The target was an Hcp family type VI secretion system effector from Cupriavidus pauculus.

Target sequence: MSNQDFFLKIDGVKGESQDKEFKDYIQVDGWGWSISQPVNIHEGTGGGAGKASASDLYIVHRIDSASATLMNLCTKGDAIGSAELVCRKAGGGGIAYLKLTMSEVIISHVSQQGGGSDFPTESFNLAFASIKQEYTPQTDKGAKGATITAEYDFKKNAEK

Starting minibinder sequence: DEEEEEEEKAFAENMKEMMELMKSGKPAYFLFFGVKADDKVLIAALLVSPARFDRYNREVTSLVRRGASSSEVAALYRAARAQ

Modelled complex:
Amino acid sequence: MSNQDFFLKIDGVKGESQDKEFKDYIQVDGWGWSISQPVNIHEGTGGGAGKASASDLYIVHRIDSASATLMNLCTKGDAIGSAELVCRKAGGGGIAYLKLTMSEVIISHVSQQGGGSDFPTESFNLAFASIKQEYTPQTDKGAKGATITAEYDFKKNAEK
Amino acid sequence: DEEEEEEEKAFAENMKEMMELMKSGKPAYFLFFGVKADDKVLIAALLVSPARFDRYNREVTSLVRRGASSSEVAALYRAARAQ
């Protein structure tokens, strides 16, 4: 419990977390994504004119009770309403310092690996239409600072 | 030292910088990631030059997938800042 600091909720997916706040979330070992905006063409920032793009969010975790559901969602290409990644400090007063909230999600890739560690691992990708990133810094005294929020809509030119 | 203290505060500052660059329409290339390393949780936001983005993206992805140490993450962060 005190050493589980990344938790992922995916609508319709039940993981193995027993944490009081994040029960049934997937316990995540690693994650990453990227955002890029190559050039300002003519309309400044924000809307579609900036042509910002994002990678999928990739997730690394131990194979767990969620794995079969993740594989089924991936092979069927089912749309998922939302997913939420939470980063919380262990022993730091339980403050969630980073939250990623994704909407219109698809699991675009799943791979499983064994043989390199004490337990098999799984990686999967979340493709999303939009993402909100909320960072809440902690002061030197452990109090919450003001939350910094970024939100982007990357709707694909696909008829969904 | 001061470099280490800057790294502890860098995520918020880099996120703000990303927002400003994107709002102004300037080039902005950021990698966001988190790893569990040893008994610690580390998150990072890296501003990367356009020329180096693909390489750093592959290196970060490889590092996250195989389970990095905190020293490996710090080294990558420091290398990205030096460009």
């Amino acid at each position: 419990m005190s050493n589980q600091d990344f938790f992922l909720k995916i609508d319709g997916v039940k993981g193995e977390s027993q944490d009081k706040e994040f029960k049934d979330y997937i316990q995540v070992d690693g994650w990453g994504w990227s955002i890029s905006q190559p050039v300002n063409i003519h309309e400044g920032t924000g809307g579609g004119a900036g042509k910002a793009s994002a990678s999928d969010l990739y997730i690394v975790h131990r194979i767990d009770s969620a794995s079969a559901t993740l594989m089924n969602l991936c092979t069927k290409g089912d749309a998922i309403g939302s997913a939420e990644l939470v980063c919380r400090k262990a022993g730091g007063g339980g403050i969630a310092y980073l939250k990623l909230t994704m909407s219109e999600v698809i699991i675009s890739h799943v791979s499983q690996q064994g043989g390199g560690s004490d337990f098999p691992t799984e990686s999967f990708n979340l493709a999303f239409a939009s993402i909100k990133q909320e960072y809440t810094p902690q002061t030197d005294k452990g109090a919450k600072g003001a939350t910094i929020t970024a939100e982007y809509d990357f709707k694909k030119n696909a008829e969904k | 030292d001061e470099e280490e203290e800057e790294e502890e505060k860098a995520f918020a500052e880099n996120m703000k910088e990303m927002m400003e660059l994107m709002k102004s329409g300037k080039p902005a290339y950021f990698l966001f990631f988190g790893v569990k390393a040893d008994d610690k949780v580390l998150i990072a936001a890296l501003l990367v030059s356009p020329a180096r983005f693909d390489r750093y993206n592959r290196e970060v992805t490889s590092l996250v997938r195989r389970g990095a140490s905190s020293s490996e993450v710090a080294a990558l962060y420091r290398a990205a800042r030096a460009q």

All structures and binding effects described here were predicted by computation, not measured in experiments.

## Mutant 1

The bottom line on Phe11Tyr/Met19Glu/Ala28Pro was far poorer predicted binding. Ala28, in the binder's first strand, had made a backbone hydrogen bond with target Gln37, which proline, having no amide hydrogen, lost. In the first helix, Glu19 left target Thr149 and Ala150 for Ile148, while Tyr11 traded contact with target Tyr135 for a hydrogen bond to Gln133. Broken strand pairing was a plausible cause, though no mutation was tested alone.

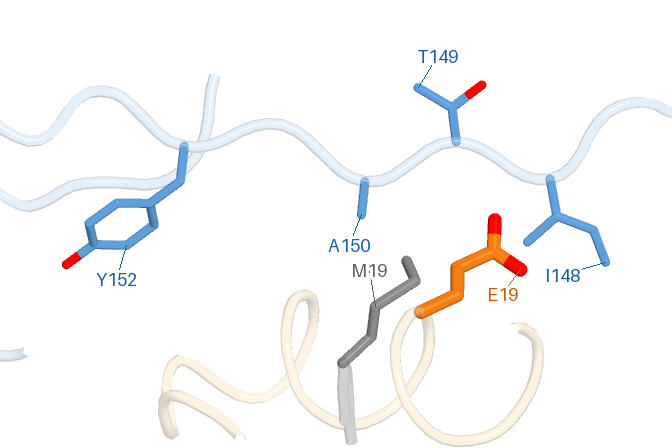
Met19Glu, with the old side chain in gray, the new one in orange, and target Ile148, Thr149, Ala150 and Tyr152 in blue. These views use one predicted model apiece and draw its polar contacts as dashes; the discussion ignores those that don't recur across predictions.

## Mutant 2

The binder carrying Phe11Asn/Gly25Gln/Tyr29Asp was predicted to fall far short of the parent. Phe11 had rested against target Leu98 and Tyr135, and Tyr29 against target Ser36 and Pro38, while loop residue Gly25 only grazed the surface. Small polar replacements may have cost hydrophobic packing, but the mutant could not be placed reliably on the target.

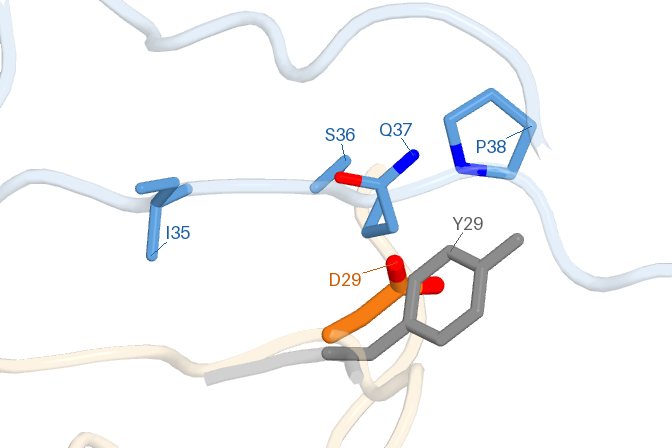
Tyr29Asp beside target Ile35 through Pro38.

## Mutant 3

In the prediction, Lys23Ile/Gly34Gln/Leu42Lys appeared to compromise binding severely. Gly34 had paired with the backbone of target Trp31, Leu42 had brushed target Phe6, and Lys23 had made no lasting contact. No dependable complex emerged, so crowding by glutamine or a poorly accommodated lysine charge remained guesses.

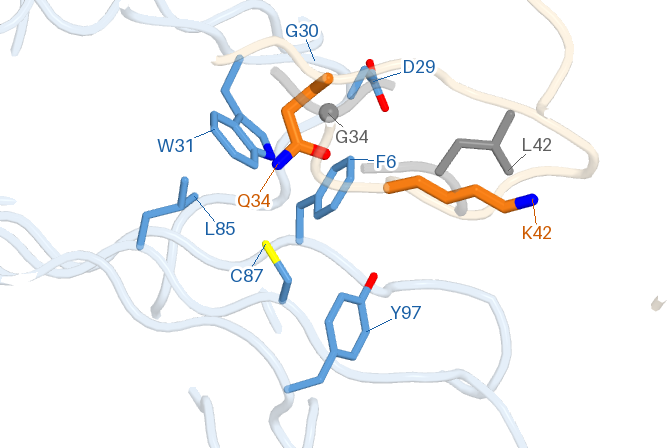
Gly34Gln/Leu42Lys overlaid on the parent's pose, near target Phe6, Trp31 and Tyr97.

## Mutant 4

Predicted binding after Tyr29Gly/Lys36Arg/Val41Pro was about the same, and the parent was kept. Gly29 gave up packing against target Ser36 and Pro38. Arg36 retained the lysine's contacts and added a salt bridge to target Asp5, which Pro41 also touched from the second strand. Gains and losses may have cancelled.

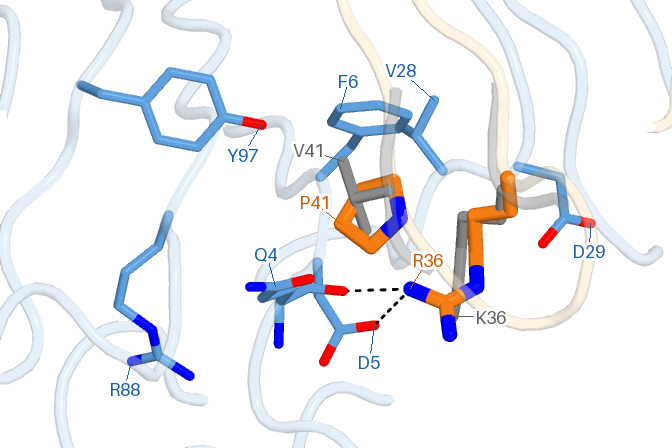
Lys36Arg/Val41Pro with target Asp5, Phe6 and Asp29.

## Mutant 5

Met19Gln/Phe30Ser/Phe33Ile yielded a looser binder in the model. Gln19 stayed against target Ala150 and hydrogen-bonded to the Thr149 backbone. In the first strand, Ser30 kept its backbone bond to target Ile35, and position 33 remained peripheral. These contacts did little to explain the decline.

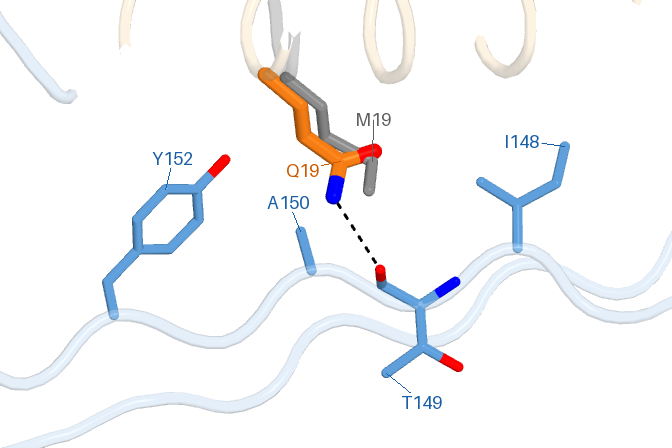
Met19Gln near target Ile148, Thr149, Ala150 and Tyr152.

## Mutant 6

The modelled Leu21Trp/Tyr29Met/Phe32Leu mutant looked like a much worse binder than the parent. Leu21 had been marginal, and Tyr29 had lain against target Ser36 and Pro38. Phe32 had both paired with target Trp33 and nestled among Trp33, Ile35 and Gln133. Leucine may have filled that space poorly, but there was no trustworthy structure to check.

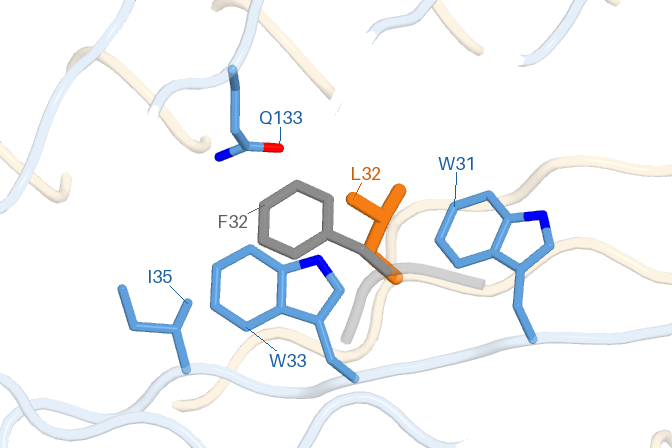
Phe32Leu among target Trp31, Trp33, Ile35 and Gln133.

## Mutant 7

For Phe11Tyr/Phe53Val/Val60Ala, the computed verdict was poorer binding. Tyr11 preserved the packing against target Leu98 and Tyr135 and added a hydrogen bond to Gln133. In the second helix, Val53 no longer reached target Ser34, while position 60 still only skimmed target Tyr58. Trimming that helix's side chains seemed the likelier cost.

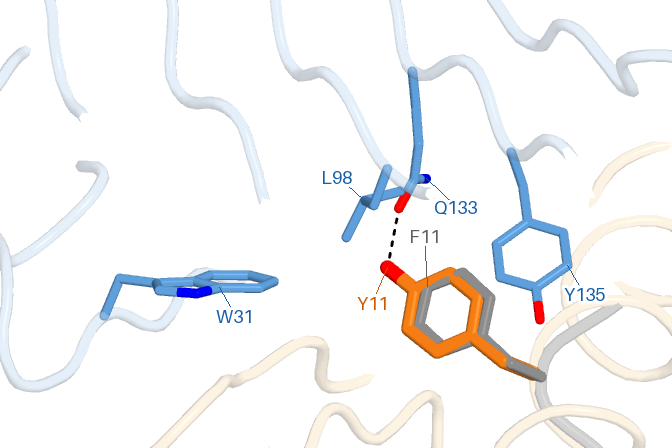
Phe11Tyr with target Trp31, Leu98, Gln133 and Tyr135.

## Mutant 8

With Met19Asp/Val35Thr/Ile43Pro, the binder underperformed the parent in predicted binding. Asp19 lost methionine's hold on target Thr149 and Ala150, and Thr35 remained peripheral. Ile43 had sat against target Phe6, Tyr97 and Tyr135, whereas proline made no consistent contact. Binder Val41 also lost target Phe6, suggesting that proline disturbed the second strand.

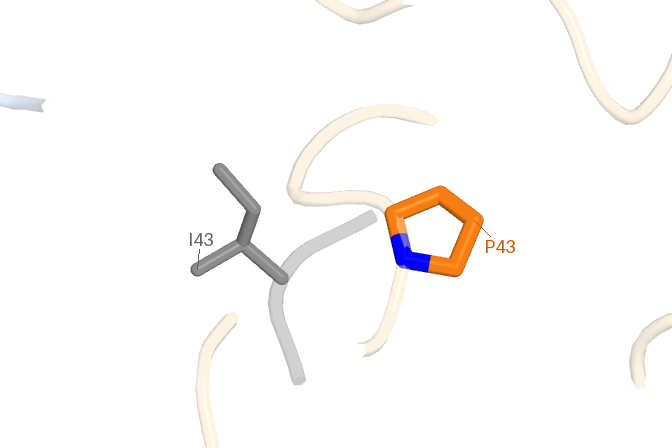
Ile43Pro with the parent overlaid on the new pose and no target residue close enough to draw.

## Mutant 9

According to the model, Glu8Arg/Ala28Thr/Tyr77Ile appeared to boost binding, and this mutant became the parent. Glu8, in the first helix, had made no stable contact. Arg8 lay against target Lys89, Tyr97 and Tyr135 and made a backbone hydrogen bond to Tyr135, perhaps outweighing the repulsion from Lys89. Thr28 kept the backbone bond to target Gln37, and Ile77 stayed off the interface. The contacts pointed to arginine, though threonine's preference for strands could also have helped.

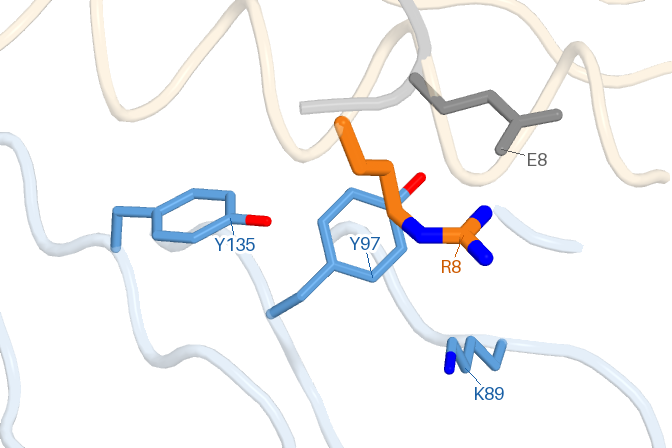
Glu8Arg near target Lys89, Tyr97 and Tyr135, with the previous parent overlaid on the new pose.

## Mutant 10

After Glu4Tyr/Thr28Gln/Phe33Tyr, computed binding was much weaker. Glu4 had hardly met the target, whereas Tyr4 leaned on target Lys89 and Tyr97 and hydrogen-bonded to the latter. Binder Arg8 lost its own packing against that lysine, while Gln28 kept its backbone bond and Tyr33 stayed marginal. The contacts did not account for so large a drop.

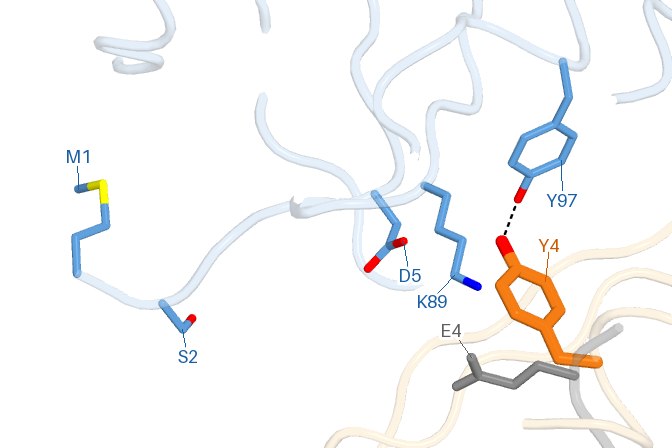
Glu4Tyr with target Ser2, Lys89 and Tyr97.

## Mutant 11

Applied to the parent, Met15Tyr/Lys16Gly/Ile43Phe gave a far looser predicted binder. Tyr15 lost target Thr149 but hydrogen-bonded to the Ala150 backbone. Gly16 surrendered contact with target Ile148, and Phe43 kept target Tyr97 but lost Phe6. The larger rings may have fitted badly, and glycine may have destabilized the first helix.

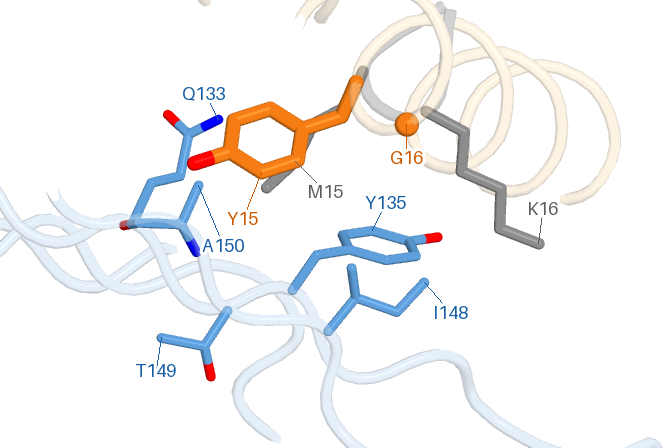
Met15Tyr/Lys16Gly facing target Gln133, Tyr135 and Ile148 through Ala150.

## Mutant 12

The Tyr29Ser/Val60Ile/Leu76Phe mutant looked neither better nor worse in predicted binding, so the parent stayed. Ser29 gave up tyrosine's packing against target Ser36, Ile60 still only brushed target Tyr58, and Phe76 remained off the interface. As with the earlier glycine, a small residue at binder position 29 seemed tolerable.

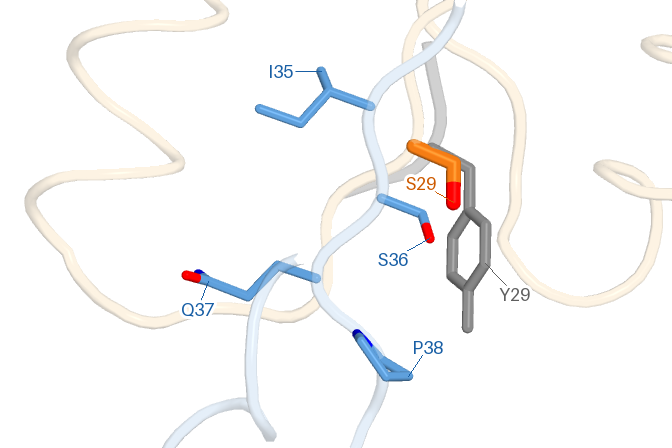
Tyr29Ser alongside target Ile35 through Pro38.

## Mutant 13

The upshot of Phe11Tyr/Val41Gln/Asn57Glu was improved predicted binding, and all three mutations were carried forward. Val41 had simply packed against target Ser2, Asp5 and Phe6. Gln41 kept the Phe6 contact, and its longer, polar side chain hydrogen-bonded to target Tyr97 and the backbones of Asp5 and Arg88.

Glu57 bonded to target Ser34, where asparagine had found no regular partner. Tyr11 exchanged target Tyr135 for Trp31 and bonded to Gln133. Since Phe11Tyr had also appeared in two losing mutants, its own contribution remained uncertain.

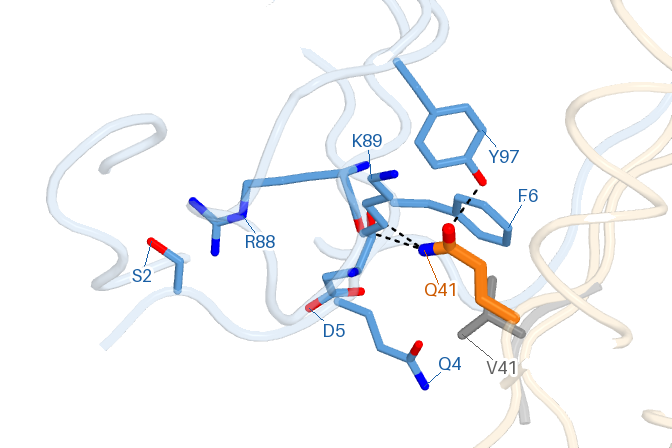
Val41Gln amid target Gln4, Asp5, Phe6, Arg88 and Tyr97.

## Mutant 14

Carrying Met15Phe/Phe32Glu/Lys36Ile, the binder was predicted to trail the new parent by a wide margin. Its pose shifted, and Phe15 lost methionine's contacts with target Gln133, Tyr135 and Ile148. Glu32 scarcely reached target Trp33, plausibly because a charge suited that largely hydrophobic patch poorly. Ile36 forfeited salt bridges to target Asp5 and Asp29, and both mutated strand positions lost their backbone pairing.

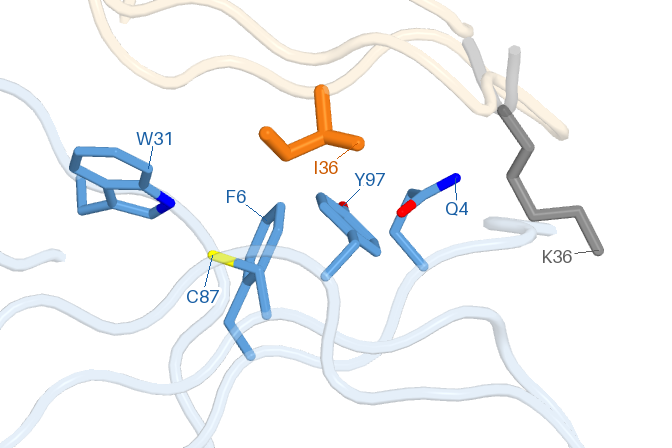
Lys36Ile near target Gln4, Phe6 and Trp31, with the parent overlaid on the new pose.

## Mutant 15

As modelled, Arg8Tyr/Tyr29Met/Phe33Arg appeared to weaken binding greatly. It replaced the arginine lying against target Lys89, Tyr97 and Tyr135 and the tyrosine against target Ser36 and Pro38. Phe33 had only grazed the target but might have supported the binder's own fold. Without a reliable complex, the cause stayed unresolved.

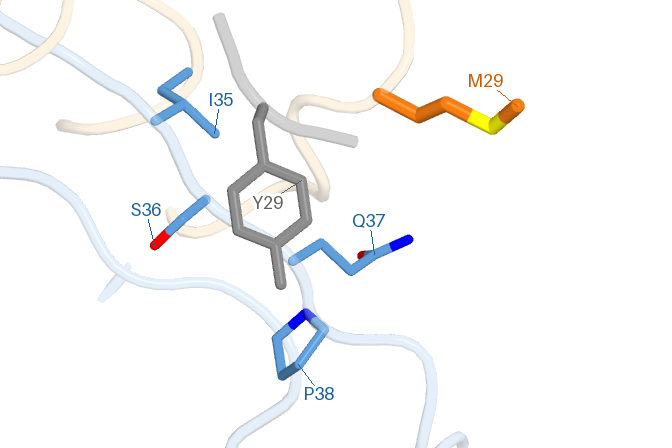
Tyr29Met overlaid on the parent's pose, beside target Ile35 through Pro38.

## What the predictions favored

The best design was mutant 13, which carried Glu8Arg/Phe11Tyr/Ala28Thr/Val41Gln/Asn57Glu/Tyr77Ile and was predicted to bind far better than the starting minibinder.

Final sequence: DEEEEEERKAYAENMKEMMELMKSGKPTYFLFFGVKADDKQLIAALLVSPARFDRYEREVTSLVRRGASSSEVAALIRAARAQ

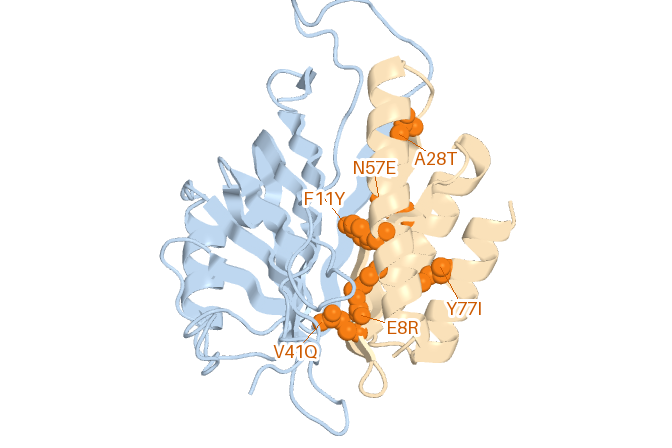
The final complex, with the target in pale blue, the binder in pale orange and side chains that differ from the start as orange spheres.

The predictions favored a binder strand paired with the target's, joining the backbones of binder positions 28, 30, 32, 34 and 36 to target Gln37, Ile35, Trp33, Trp31 and Asp29. Along it, the better designs kept phenylalanine at 32, glycine at 34 and a positive charge at 36, facing target Asp5 and Asp29.

Beside that strand, they kept flexible, hydrophobic methionines at binder positions 15, 19 and 22, an aromatic ring at 11 and isoleucine at 43. Gains came with long polar side chains that reached new partners: arginine at 8, glutamine at 41 and glutamate at 57.

The predictions disfavored mutants with proline at binder positions 28 or 43, polar residues at 19, aromatic rings at 15, or replacements for Phe32 or Phe33. Because the mutations always came in groups, each of these preferences was an inference.